User: What surface of the target, the inner membrane protein TolA, does this nanobody cover?

Target: MNRKVYLLAATLLIGCQGNDQQSQKQKQEFRVVNSWANDFINAVMGDFSDINEYAGRSCTIRVHQPKGSHKITGMRVVEGDTRLCIAATKAIQAASDKGVLPLTPGPVGEEFPLDINP

Starting nanobody: DVQLVESGGGSVQAGGSLRLSCAASGKIDKIFIMGWFRQAPGKEREGVAAGQTFSDTTYYADSVKGRFTVSLDNAENTVYLQMNSLKPEDTALYYCAASRAVYIEEIKPSDFDYWGQGTQVTVSS

Computed backbone of the complex, before any changes:
């Protein structure tokens, strides 16, 4: 069973690396973003019991989550199968209503894509 | 690519009722929110009521809660606004609007992608 829900986090726009301190900062930010992405996906999957009904389909949703909030304040479908996108919206909203979504880390903006490929 | 056509506007005395309709046509497969805005002369367009096309979730401006009801007929791709207990302050040009957003926190013009031409509602005292 391959559940492919992943987060295309906002690109970390780190400028030209001027020294080793900036390289270590980039590595730390990748770890923070990756940890957050996994936590976000796990929280959403807890409310997405019917995801296997959509195997082979895809959906991309742009999500808005204010800094310091465990709640989503907006979602827009970018592309994908309408039925999967509706189901994903319901799962994301359920996780948001429960307060189980992680806070967005500093490197991630308040708006980010979520790609769902069951 | 989406067309919205309003109907049902008119004049009524305070305390009366009106029902607005808005039919959507065109590329509506990615329209997930439909609703109503209004604009009085000299004022900014403001959100009135909206609903998700795929659930029972609805949104209302505080000024209309308990008096107005939004409903959707997905088979006809039509949104309705039942306006009861109308007040002179409800006088405005009412616009139907549609959005590709699937979830919003409040009804803001920037969240809506398609707009009708508007239908006038006039409430006299």
């Amino acid at each position: 069973m391959n559940r492919k829900v992943y987060l295309l986090a906002a690109t970390l726009l780190i400028g030209c690396q001027g020294n080793d301190q900036q390289s270590q900062k980039q590595k730390q930010e990748f770890r923070v973003v990756n940890s957050w992405a996994n936590d976000f996906i796990n929280a959403v999957m807890g409310d997405f019991s019917d995801i296997n009904e959509y195997a082979g389909r895809s959906c991309t949703i742009r999500v808005h989550q204010p800094k310091g909030s465990h709640k989503i304040t907006g979602m827009r479908v970018v592309e994908g199968d309408t039925r999967l996108c509706i189901a994903a919206t319901k799962a994301i909203q359920a996780a948001s209503d429960k307060g189980v979504l992680p806070l967005t880390p500093g490197p991630v903006g308040e708006e980010f894509p979520l790609d769902i490929n069951p | 690519d989406v067309q919205l056509v309003e109907s049902g506007g008119g004049s009524v005395q305070a305390g009366g009722s009106l029902r607005l309709s808005c039919a959507a046509s065109g590329k509506i497969d990615k329209i997930f929110i439909m609703g109503w805005f209004r604009q009085a002369p000299g004022k900014e367009r403001e959100g009135v009521a909206a609903g998700q096309t795929f659930s029972d979730t609805t949104y209302y401006a505080d000024s209309v809660k308990g008096r107005f009801t939004v409903s959707l007929d997905n088979a006809e791709n039509t949104v309705y606004l039942q306006m009861n207990s109308l007040k002179p302050e409800d006088t405005a040009l009412y616009y139907c609007a549609a959005s590709r957003a699937v979830y919003i926190e409040e009804i803001k013009p920037s969240d809506f992608d398609y707009w009708g031409q508007g239908t006038q509602v006039t409430v006299s005292s």

Advisor: It covers an exposed strand, T73 to V77, and the neighbouring helix, T82 to Q93. The binder's CDR3 pairs with the strand backbone, while CDR1 and CDR2 lean on the helix. Numbering is sequential along each chain. All structures and binding effects here are computed, not measured.

User: Binder D29 grazes target T82, and binder D113 forms a salt bridge with target R76. Does D29E/D113Y hurt binding?

Advisor: Yes, it is predicted to hurt, and no reliable pose emerges. Losing the charge pair may matter, but the mutations are not separated.

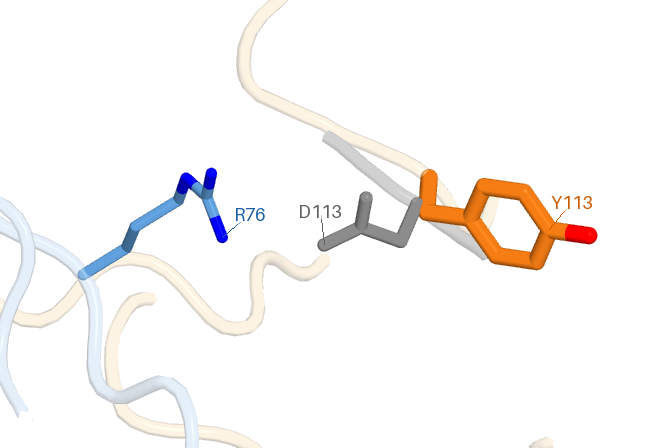
D113Y beside target R76, with the old side chain gray, the new one orange and target residues blue. Throughout, dashed lines are the polar contacts of just the one model drawn; the text counts only contacts that most of the models share.

User: Binder F54, in CDR2, rests on target I86, T89 and K90. After F54Y, does binding go down?

Advisor: No, predicted binding stays about level. Tyrosine keeps only I86, while binder V102 picks up target V77. An aromatic ring on I86 may suffice. The starting design remains the incumbent.

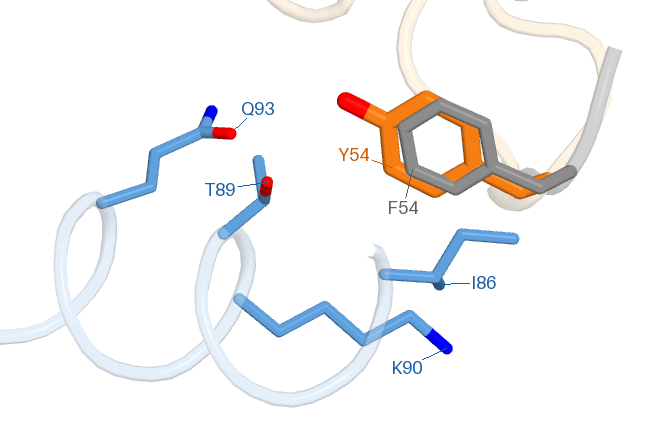
F54Y with target I86, T89, K90 and Q93.

User: Binder F32 sits against target V77, T82 and I86. Binder Y103 lies on target T73, M75 and Q93, bonding to the M75 backbone. What is the expected effect of F32L/Y103D?

Advisor: It is expected to diminish binding sharply, with no dependable pose. Both rings go and a charge arrives beside greasy M75, so either mutation could be responsible.

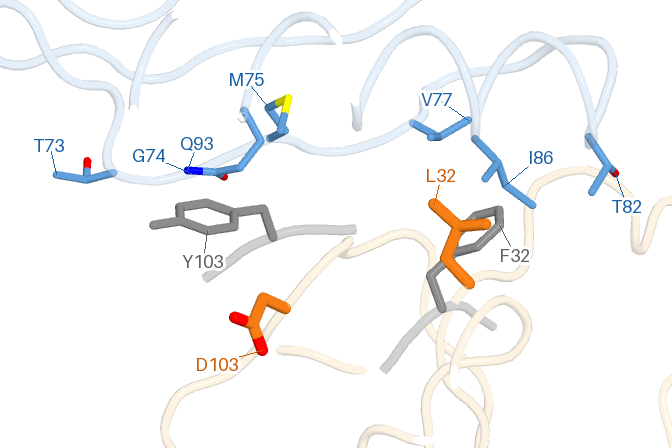
F32L/Y103D with target T73, M75, V77, I86 and Q93.

User: Binder K30 hydrogen-bonds to target T82 and the G80 backbone. Does K30Q/F32W, which also changes that ring on V77, hurt binding?

Advisor: Yes, badly, in the prediction, and the pose is uncertain. Tryptophan may be too bulky, or the lysine's bonds may be missed.

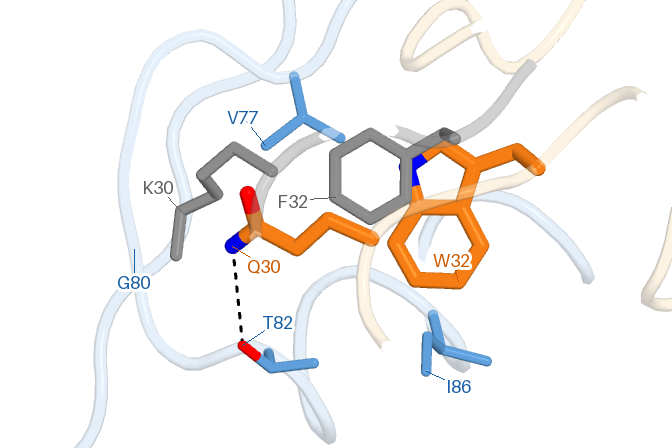
K30Q/F32W with target V77, G80, T82 and I86.

User: Binder I104, in CDR3, only brushes target T73. After I104L, does binding drop?

Advisor: No, predicted binding rises greatly, and this variant becomes the incumbent. Leucine still only brushes T73, but binder Y103 gains target I72 while binder F32 loses V77. Moving the side chain's branch away from the backbone may let the loop settle, though the contacts hardly explain so large a gain.

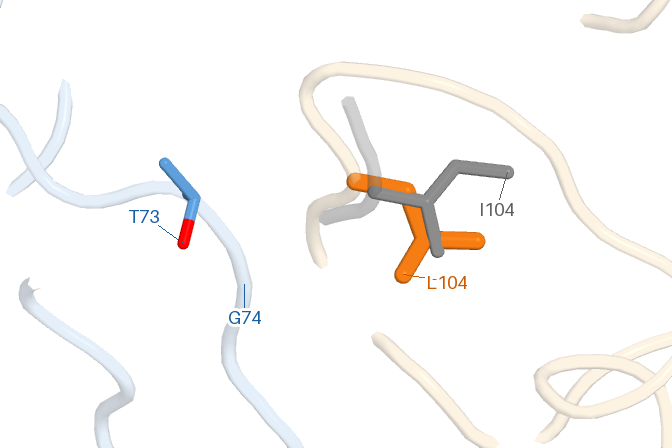
I104L with target T73 and G74.

User: Binder R100 now makes only glancing contact with target R76. What should R100Q do?

Advisor: It is expected to enhance binding and is carried forward. Glutamine lightly touches R76 and V77. The likely benefit is removing a positive charge beside the target's arginine.

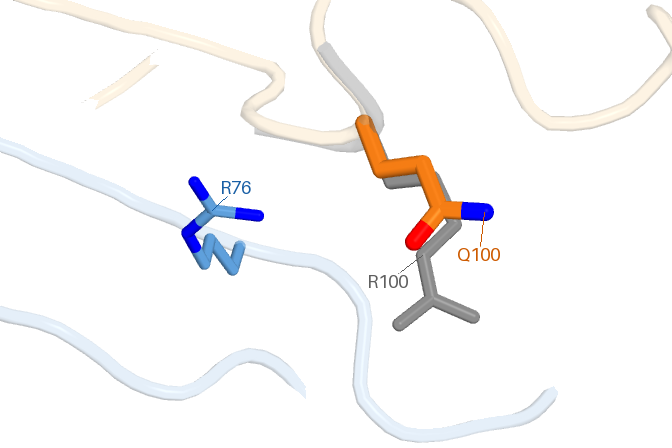
R100Q beside target R76.

User: Binder L104 skims target T73. Does L104Y hurt binding?

Advisor: Yes, the predicted loss is large. Tyrosine hydrogen-bonds to target R76, but a backbone hydrogen bond between binder D111 and R76 disappears. The bigger ring may disturb the loop more than its new bond repays.

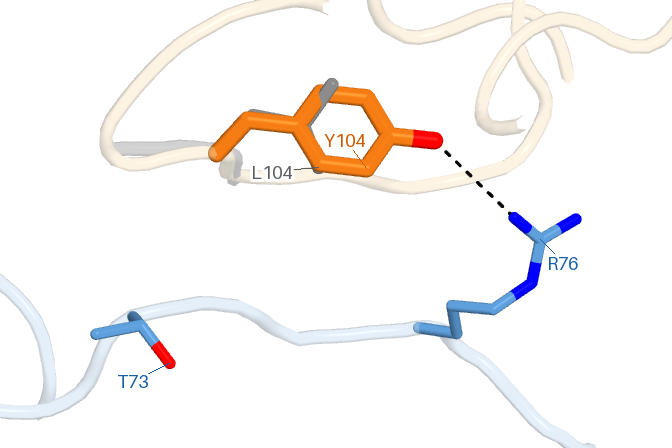
L104Y with target T73 and R76.

User: Binder V102 pairs with the target M75 backbone and nestles against M75 and T89. After V102I, does binding fall?

Advisor: No, modelled binding goes up, giving a new incumbent. Isoleucine keeps those contacts and reaches V77 and I86. Its extra carbon probably fills the hydrophobic groove between strand and helix better.

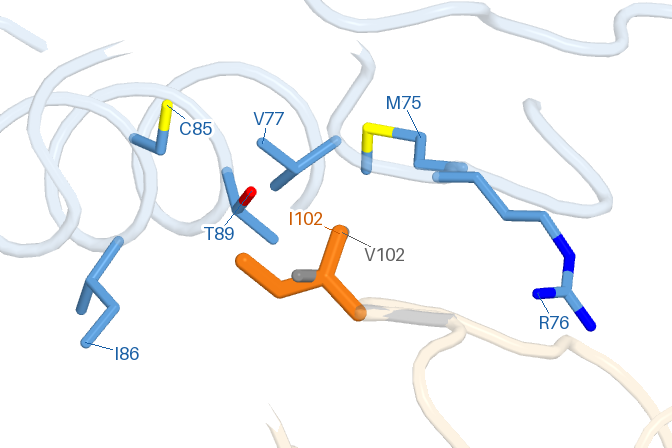
V102I with target M75, V77, I86 and T89.

User: Binder T57 grazes target Q93, and binder Y103 now spans target I72 through M75, plus Q93. What is expected of T57N/Y103M?

Advisor: Much weaker predicted binding. Methionine keeps the tyrosine's contacts, but asparagine finds no lasting partner, and binder Q52 loses a hydrogen bond to Q93. That loss may contribute, though neither mutation can be singled out.

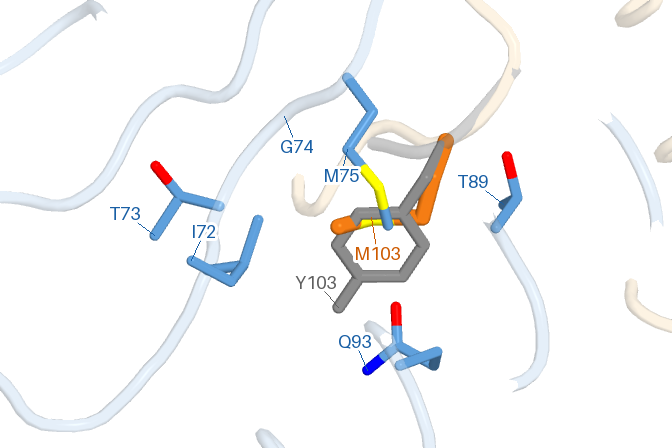
Y103M with target I72, T73, G74, M75 and Q93.

User: Binder S99, in CDR3, hardly meets target R76. Does S99F hurt binding?

Advisor: Yes, it is predicted to hurt severely, leaving no trustworthy pose. There may be no room for a ring at the base of the loop.

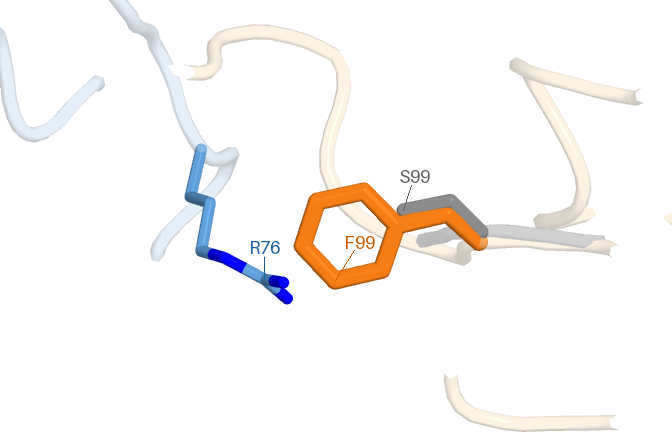
S99F near target R76, with the variant laid onto the earlier design's pose.

User: Binder F54 still lies on target I86, T89 and K90. After F54N, does binding go down?

Advisor: Yes, predicted binding falls steeply, and no pose is convincing. Since tyrosine is tolerated, a small polar amide probably lacks the broad face needed to cover the helix.

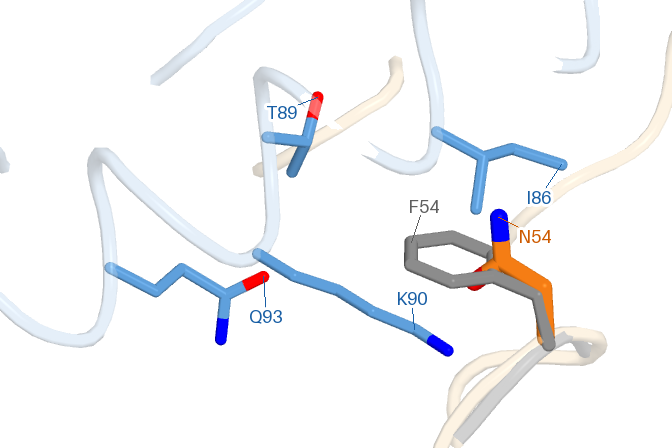
F54N near target I86, T89 and K90, with the variant laid onto the earlier design's pose.

User: Binder A101 touches target R76, and binder E105 rests on target T73, bonding backbone to backbone. What is the expected effect of A101W/E105A?

Advisor: It is expected to enhance binding, and both mutations join the incumbent. Tryptophan spreads over target H64, G74, M75 and R76, alanine keeps the T73 contacts, and binder I102 gains R76. The added packing plausibly outweighs R76 losing its D113 salt bridge and D111 hydrogen bond, but neither mutation earns the credit alone.

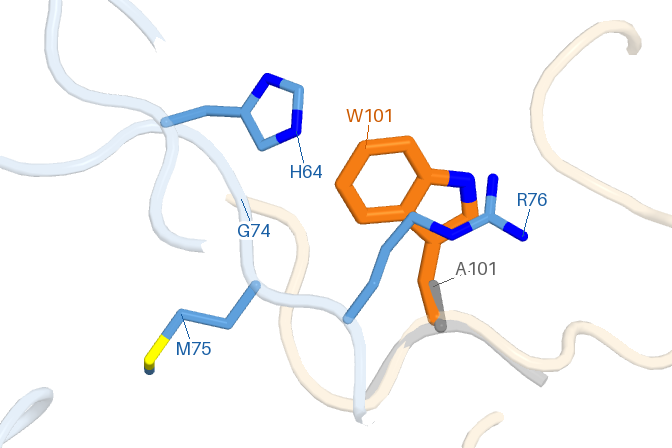
A101W with target H64, G74, M75 and R76.

User: Binder Y103 still covers target I72 through M75, and Q93. Does Y103A hurt binding?

Advisor: Yes, the prediction is weaker. Alanine retains only the M75 packing and backbone bond, and binder Q52 loses its bond to Q93. The ring apparently supplies coverage that backbone pairing cannot replace.

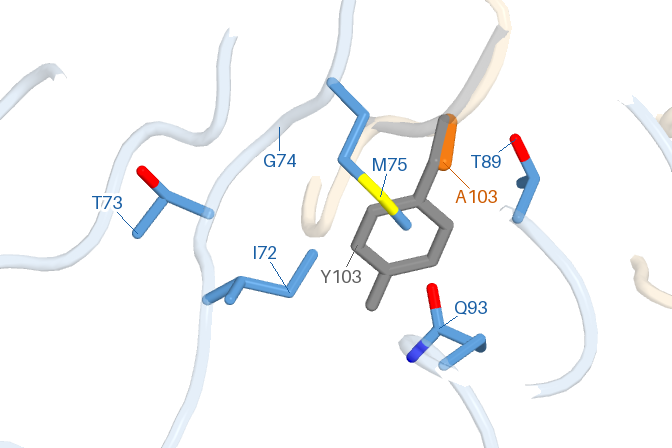
Y103A with target I72, T73, G74, M75 and Q93.

User: Binder A105 touches target T73 and bonds to its backbone. After A105S, does binding decline?

Advisor: No, computed binding stays about level, so alanine remains. Serine makes the same contacts, suggesting this position works mainly through its backbone.

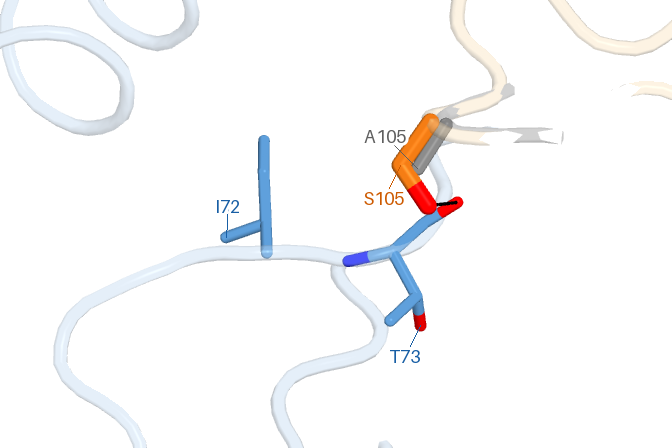
A105S with target I72 and T73.

User: Binder I102 contacts target M75, R76, V77, I86 and T89. What should I102L do?

Advisor: It is expected to have little effect, and isoleucine stays. Leucine holds the strand but trades I86 and T89 for target I61, while binder F32 gains T82. The groove seems to accept either shape at this size.

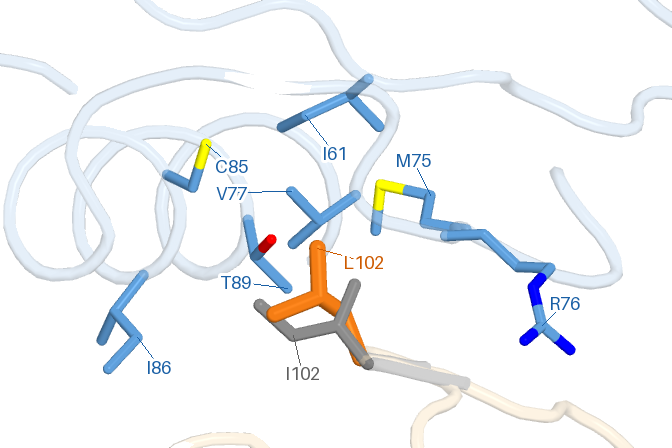
I102L with target I61, M75, V77, I86 and T89.

User: With binder F54 on the target helix and binder A105 on target T73, does F54Q/A105Y hurt binding?

Advisor: Yes, heavily, by prediction. Tyrosine preserves the T73 contacts, but glutamine keeps only I86. Binder F32 loses V77, and binder Q52 loses Q93. Given F54N, the missing ring is the likelier cause, though A105Y is not tested alone.

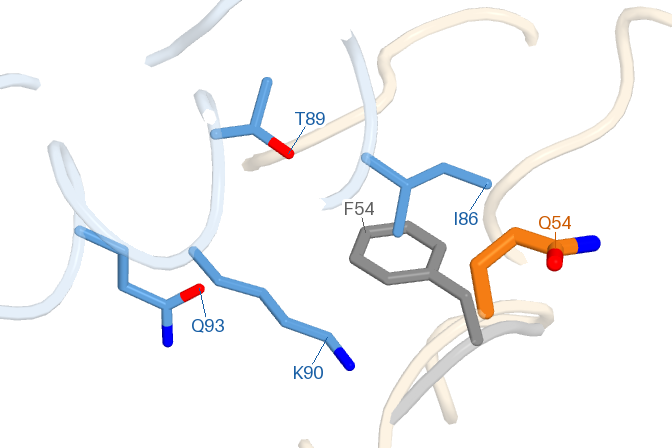
F54Q with target I86, T89, K90 and Q93.

User: Binder W101 lies across target H64, G74, M75 and R76. After W101Q, does binding go down?

Advisor: Yes, predicted binding goes down. Glutamine only skims G74, M75 and R76, and binder I102 loses R76. This suggests the broad ring contributes by covering the strand and lying against the arginine.

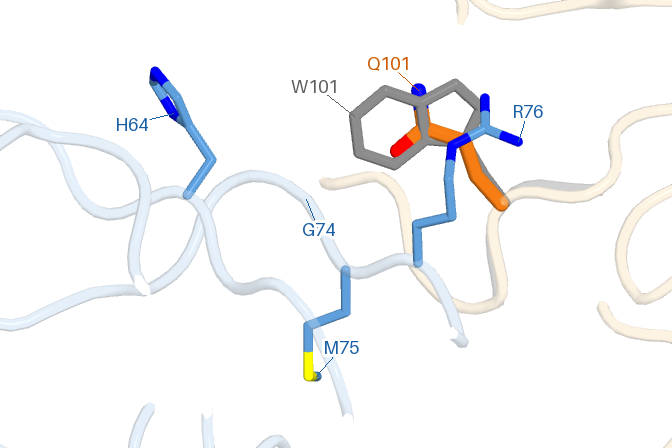
W101Q with target H64, G74, M75 and R76.

User: Which design comes out best, and what does this target want?

Advisor: The best carries R100Q/A101W/V102I/I104L/E105A. It is predicted to bind far better than the start, with a confidently modelled interface.

Final nanobody: DVQLVESGGGSVQAGGSLRLSCAASGKIDKIFIMGWFRQAPGKEREGVAAGQTFSDTTYYADSVKGRFTVSLDNAENTVYLQMNSLKPEDTALYYCAASQWIYLAEIKPSDFDYWGQGTQVTVSS

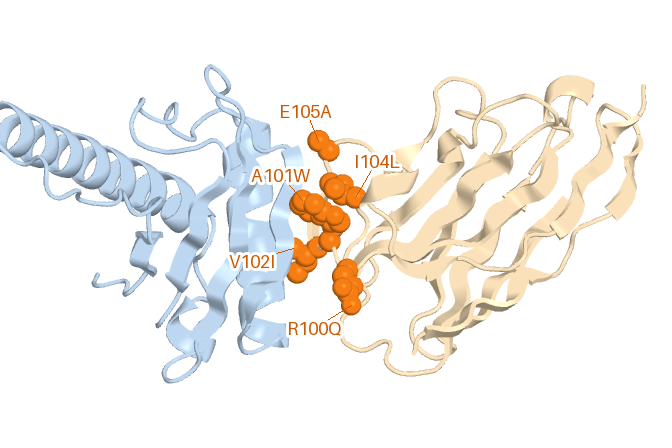
The final complex, with the target pale blue, the binder pale orange and side chains that differ from the start as orange spheres.

The predictions favor a CDR3 that pairs its backbone with target M75 and T73 and covers that strand with hydrophobic side chains. On the binder, that means tryptophan at 101 over target H64 and R76, isoleucine or leucine at 102 in the groove, and tyrosine at 103 reaching target I72 and Q93. Alanine or serine serves at 105. Just off the main contacts, leucine is preferred at 104 and neutral glutamine at 100.

Against the target helix, the predictions favor an aromatic ring at binder 54. The best design also keeps binder F32 on target V77 and binder Q52 bonded to target Q93, though neither is tested alone. They disfavor bulky rings at binder 99 and 104, a positive charge at 100, and swapping the rings at 54, 101 or 103 for smaller side chains.